Refining a minibinder against a bacterial DUF4440 domain-containing protein

We begin with a helical minibinder of 65 residues, which lays its third helix across the strands and loops of a bacterial DUF4440 domain-containing protein.

The starting design: MSAERRRAILAEIRERFPEYYAGALAWAKENGIDLSDPEQADEHWDSVTDGFIWDQEIAEIRRGQ

The target: MNNGKSEQELISLSNEKWRWMSECKIDSLNSLFHEKAVFVHMGATMSKEQELDVIRSGRIHYKDVDIQEVSVPFIGETTVILLSKIRLVAVVGGNEVTNPFVVTEVYVKQNDTWMLASLSFTRLLTP

Along that helix, Ile53, Trp54, Ile58 and Ile61 meet a largely hydrophobic surface, while Asp55 and Glu57 form salt bridges with the target's Arg123 and Arg59. The binder's first and second helices contribute Arg5 and Trp27. Every structure and outcome here is a computed prediction, with no experimental confirmation. Each step makes replacements in the best design so far, which we call the parent.

We first try Met1Tyr/Asp50Asn/Ile53His/Ile61Asp. Met1 only grazes the target, Asp50 hydrogen-bonds to its Thr98 and Asn99, Ile53 rests on its Asn95 and Val97, and Ile61 meets its Met46, Arg59 and Ile60. The combination is predicted to be very harmful. The binder can no longer be placed reliably. A charge among hydrophobic side chains at position 61 is one plausible cause.

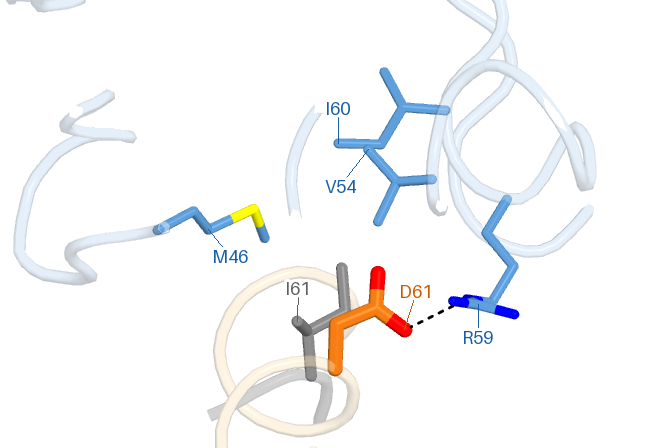
Ile61Asp beside target Met46, Val54, Arg59 and Ile60, with the old side chain gray, the new one orange and the target's residues blue. Here and below, any dashes link polar atoms that lie close in one sampled model; the text counts only contacts that most of the models share.

Next, Gly51Gln replaces a glycine that brushes the target's Asn99 and Arg123. This is predicted to be harmful. The glutamine hydrogen-bonds to Arg123, but binder Asp50 loses its bond to target Asn99, and binder Trp54 leaves target Phe101. A long side chain here may shift its neighbours.

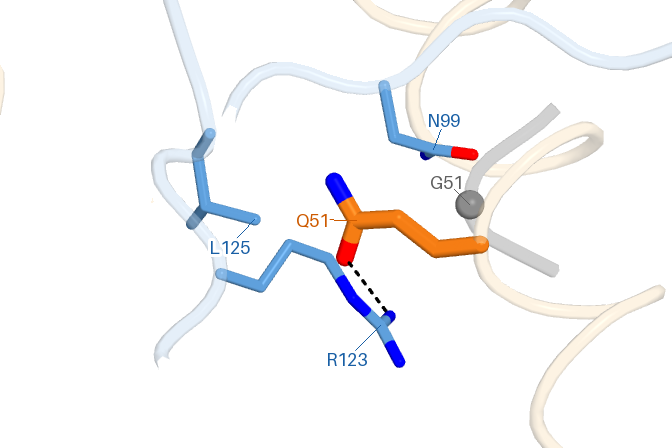
Gly51Gln with target Asn99, Arg123 and Leu125.

Trp54Tyr/Ile61Leu changes the tryptophan lying against target Leu88, Val92 and Phe101, and the isoleucine beside target Met46. The pair is predicted to be harmless but brings no gain, so the parent stays. Tyrosine keeps the Val92 and Phe101 contacts and hydrogen-bonds to target His41, while leucine fills much the same patch as isoleucine. Similar chemistry probably explains the tolerance.

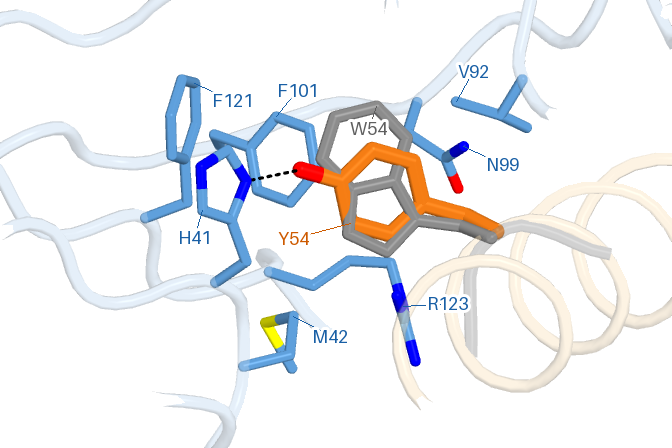
Trp54Tyr among target His41, Met42, Val92 and Phe101.

Gly64Glu adds a side chain near the end of the third helix, where glycine has no lasting contact. It is predicted to be helpful, and this design becomes the parent. Glu64 forms a salt bridge with target Arg59, and binder Gln65 gains a hydrogen bond to target Gln50. The new charge pair likely secures this end of the helix.

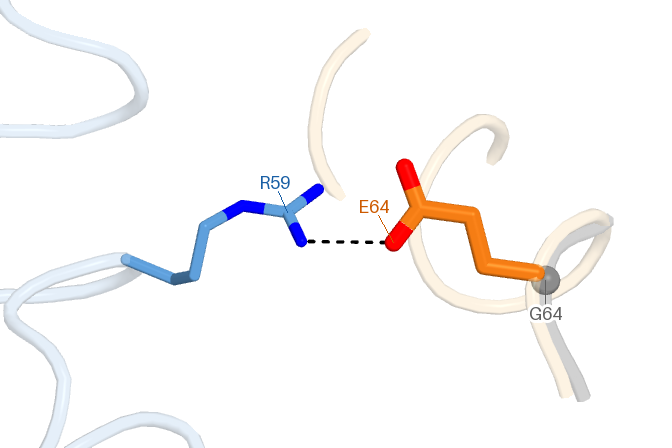
Gly64Glu with target Arg59.

Now consider Arg5Lys/Glu57Asp/Ile58Val/Gln65Glu. In that order, the old residues engage the target's Asn95, Arg59, His41 and Gln50. The step is predicted to be harmful. Lys5 and Val58 keep their partners, but the shorter Asp57 loses its salt bridge. Glu65 pairs with Arg59 instead, while coming close to target Asp53. Lost reach and repulsion between like charges could both contribute.

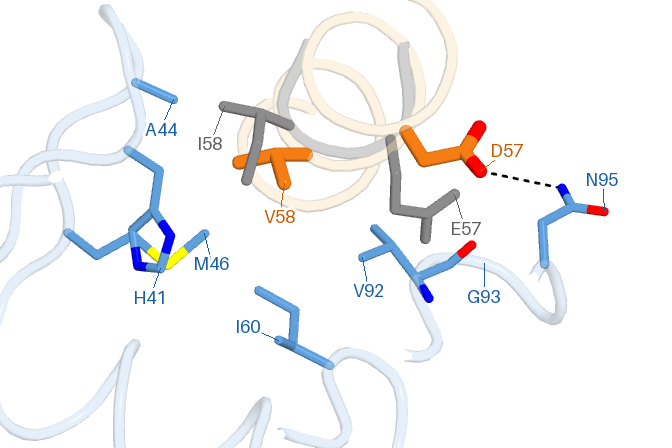
Glu57Asp/Ile58Val near target His41, Val92, Gly93 and Asn95.

Trp27His/Glu60Ala alters the tryptophan resting on the target's Leu125 and Thr126, and a glutamate that hardly reaches its Arg59. These replacements are predicted to be harmless, and the parent is unchanged. Ala60 remains peripheral, while His27 touches Leu125 and hydrogen-bonds to its backbone, perhaps making up for the smaller ring.

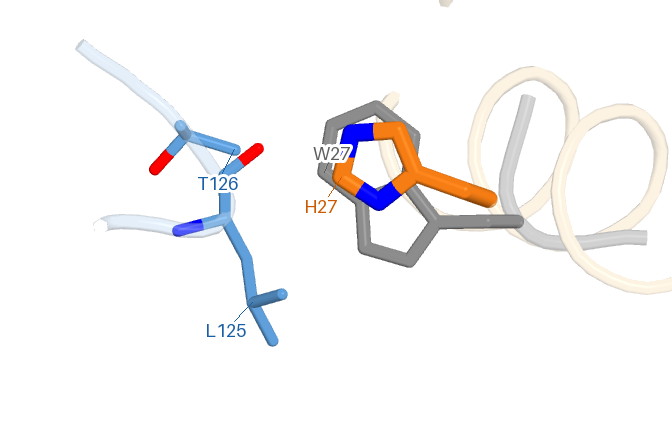
Trp27His beside target Leu125 and Thr126.

With Asp50Ile/Glu57Trp we exchange two acids, one bonded to the backbone of target Thr98, the other paired with target Arg59. The exchange is predicted to be harmful. Trp57 spreads over target His41, Val54, Arg59, Ile60 and Val92, but its position loses the salt bridge, Ile50 makes only glancing contact, and binder Trp27 leaves its loop. Added hydrophobic contact apparently cannot repay these losses.

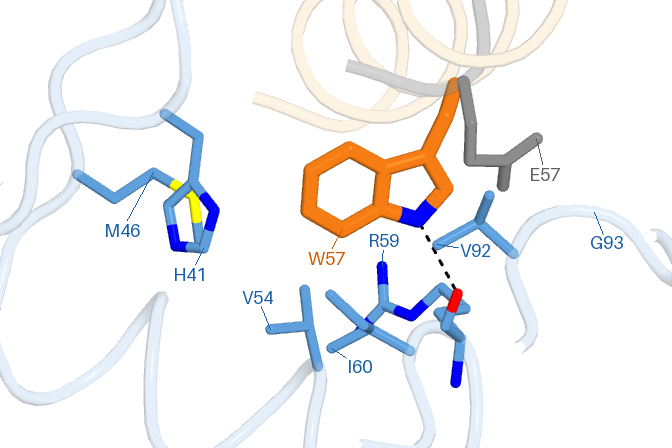
Glu57Trp among target His41, Val54, Arg59, Ile60 and Val92.

Arg5His/Trp27Asn/Asp50Leu/Glu64Asp changes residues that contact target Asn95, Leu125, Thr98 and Arg59, respectively. This set is predicted to be very harmful. Asn27 still holds Leu125 and Asp64 keeps the salt bridge, but His5 loses Asn95, and leucine's side chain cannot hydrogen-bond to Thr98. Those missing bonds are the likelier causes, though neither is tested alone.

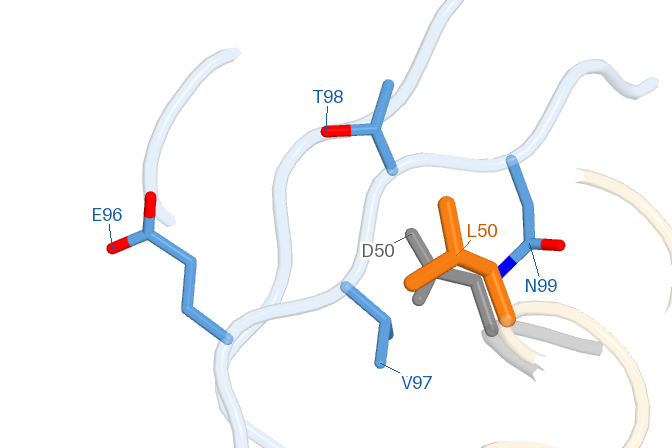
Asp50Leu alongside target Glu96, Val97, Thr98 and Asn99.

We turn to Ala41Asp/Trp54Phe/Ile58Leu/Ile61Leu. Ala41 has no regular partner, Trp54 covers target Leu88, Ala90, Val92 and Phe101, Ile58 meets target His41, and Ile61 lies by target Met46 and Ile60. Together, the change is predicted to be harmful. Asp41 stays out of contact and Leu58 adds target Met42, but Phe54 gives up Leu88 and Ala90, and Leu61 gives up Ile60. The smaller ring may fill its site less well.

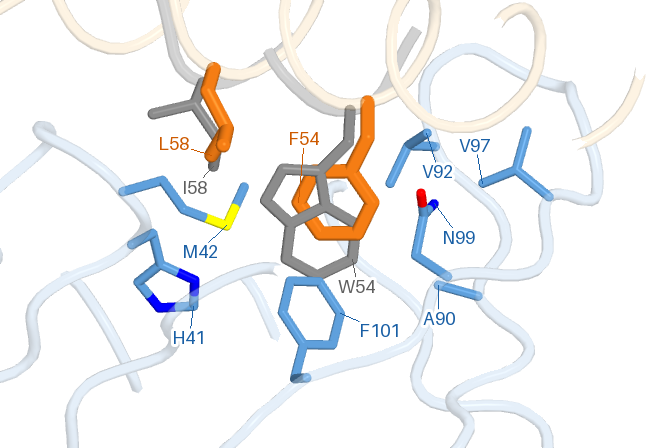
Trp54Phe/Ile58Leu with target His41, Met42, Ala90, Val92 and Phe101.

Gly51Ala revisits the glycine, whose backbone in this parent hydrogen-bonds to target Asn99. The replacement is predicted to be harmless, and is not kept. Alanine touches target Arg123, while binder Trp54 gains contacts and binder Ile61 loses some. There seems to be room for a methyl group where glutamine fits poorly.

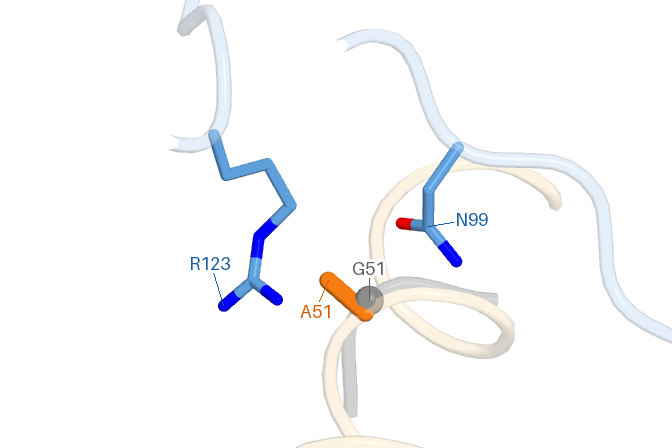
Gly51Ala near target Asn99 and Arg123.

Ile53Val/Ile58Leu reshapes two hydrophobic residues, the first against target Asn95 and Val97, the second against target His41. The pair is predicted to be helpful and is carried forward. Both keep those partners, with Val53 adding target Val92 and Leu58 adding target Ala44. Binder Trp54 also reaches target Met42 and Ile60, though it leaves Leu88. The helix probably seats better, but we cannot divide the credit.

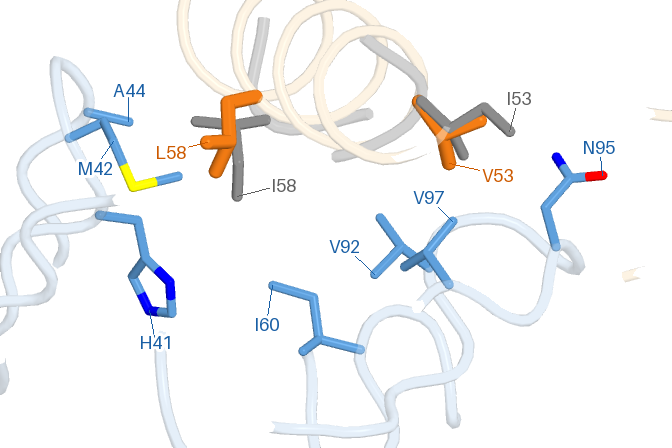
Ile53Val/Ile58Leu with target His41, Ala44, Val92, Asn95 and Val97.

Met1Lys takes us to the binder's first residue, which now shares a backbone hydrogen bond with target Glu96. It is predicted to be harmful. Lys1 has no persistent contact, and binder Arg5 loses its bond to target Asn95. Lysine may unsettle this end of the chain, although the contacts do not show why.

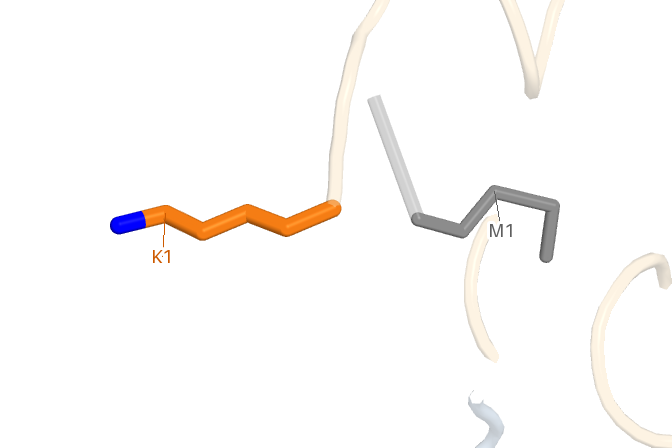
Met1Lys, with the old binder laid onto the new pose and no target residue near enough to draw.

In Val53Gln/Trp54Phe/Ala59Glu/Ile61Leu, the old Val53 and Trp54 both lean on target Val92 and Val97, Ala59 has no stable contact, and Ile61 meets target Met46 and Arg59. This step is predicted to be very harmful. No dependable binding arrangement emerges. A polar residue next to a smaller ring could weaken the hydrophobic centre, but that is conjecture.

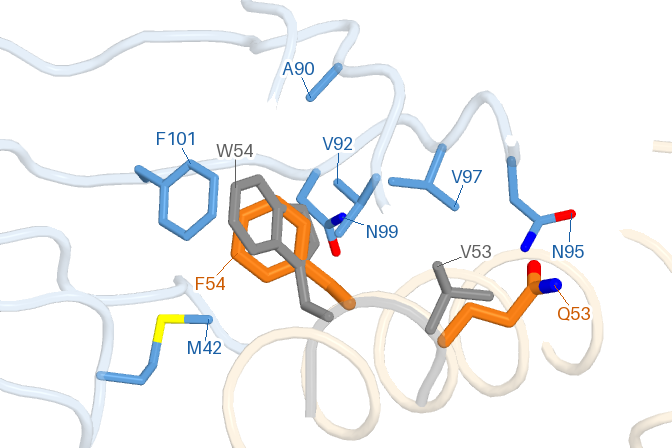
Val53Gln/Trp54Phe near target Met42, Val92, Asn95, Val97 and Phe101.

Asp50Asn/Leu58Lys replaces the acid bonded to target Thr98 and the leucine against target His41 and Ala44. The pair is predicted to be very harmful. Asn50 keeps the hydrogen bond and Lys58 touches target His41 and Ile60, so their contacts explain little. Removing a negative charge and placing a positive one by a hydrophobic patch may be costly on a surface that already carries arginines.

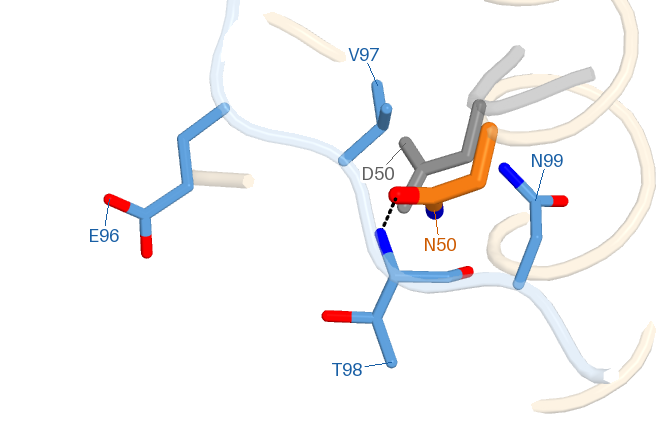
Asp50Asn alongside target Glu96, Val97, Thr98 and Asn99.

Trp54Ile changes only the tryptophan, which here contacts target Met42, Ile60, Val92, Val97 and Phe101 and hydrogen-bonds to Asn99. This replacement is predicted to be very harmful. Isoleucine still touches Met42, Val97 and Asn99 but misses Ile60, Val92 and Phe101. Hydrophobicity alone appears insufficient without the reach of a broad ring.

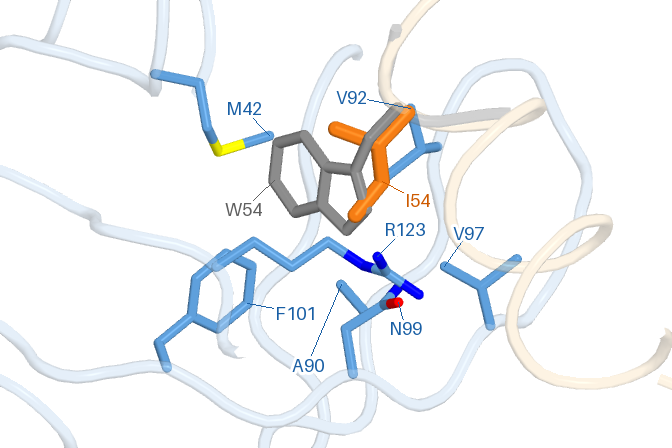
Trp54Ile among target Met42, Val92, Val97, Asn99 and Phe101.

Next comes Trp27His/Asp46Asn/Gly51Ala/Glu60Ala. Trp27 lies on target Leu125 and Thr126, Asp46 has no consistent partner, and Gly51 and Glu60 only skim the target. The combination is predicted to be helpful and becomes the parent. His27 hydrogen-bonds to the Leu125 backbone and Ala51 meets target Arg123, while Asn46 and Ala60 add no contacts. All but Asp46Asn were neutral in an earlier parent, so the gain could come from that replacement, from combining them, or from the changed background.

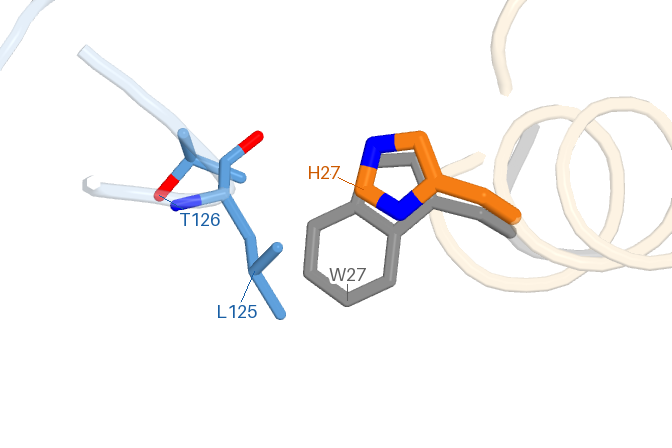
Trp27His with target Leu125 and Thr126.

Val53Asn/Trp54Val/Glu57Ser/Gln65Asn alters two hydrophobic residues against target Val92, a glutamate paired with target Arg59, and a glutamine bonded to target Thr45 and Gln50. The set is predicted to be very harmful. The binder's position becomes too uncertain to read contacts from. Removing the central ring while shortening polar side chains probably takes away too much support.

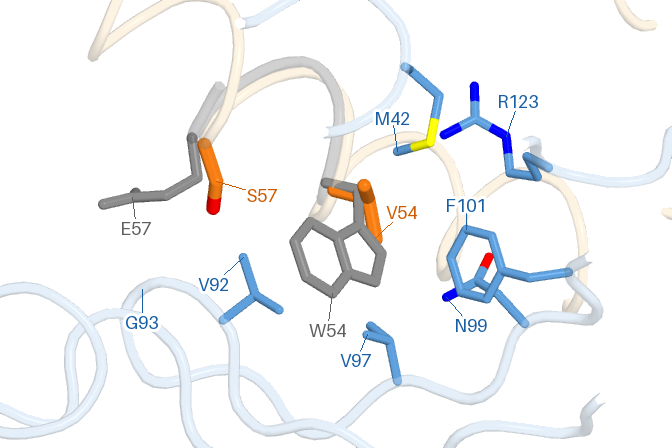
Trp54Val/Glu57Ser, with the variant laid onto the parent's pose, near target Met42, Val92, Gly93 and Phe101.

The best design therefore carries Trp27His/Asp46Asn/Gly51Ala/Ile53Val/Ile58Leu/Glu60Ala/Gly64Glu. Its interface is modelled with confidence and predicted to be far better than that of the starting design.

Its sequence: MSAERRRAILAEIRERFPEYYAGALAHAKENGIDLSDPEQADEHWNSVTDAFVWDQELAAIRREQ

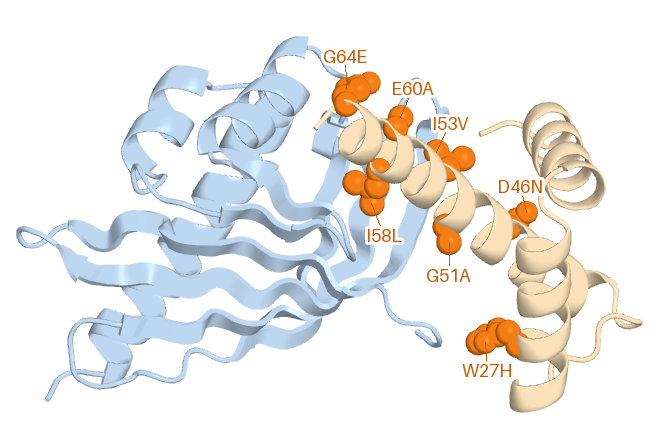
The whole final complex, with the target pale blue, the binder pale orange and the side chains that differ from the start as orange spheres.

So what does this target want? The predictions favor a helix with a large aromatic residue at binder position 54, facing target Met42, Val92 and Phe101. Tryptophan serves, and tyrosine is tolerated in the one pairing tried. Around it they favor aliphatic side chains, here Val53, Leu58 and Ile61, with a small residue at 51.

At the edges, they favor acids facing the target's arginines: binder Asp55 for Arg123, and binder Glu57 and Glu64 for Arg59. The best design also keeps hydrogen bonds from its Asp50 and His27 to the target's backbone, and from its Arg5 and Gln65 to target Asn95 and Gln50.

The clearest things to avoid, each tested alone, are isoleucine at binder position 54, glutamine at 51 and lysine at 1. Less certainly, because these came in combinations, the predictions disfavor replacing the binder's Asp50 or Glu57, shrinking its Trp54 to phenylalanine or valine, and putting polar or charged side chains at positions 53, 58 or 61.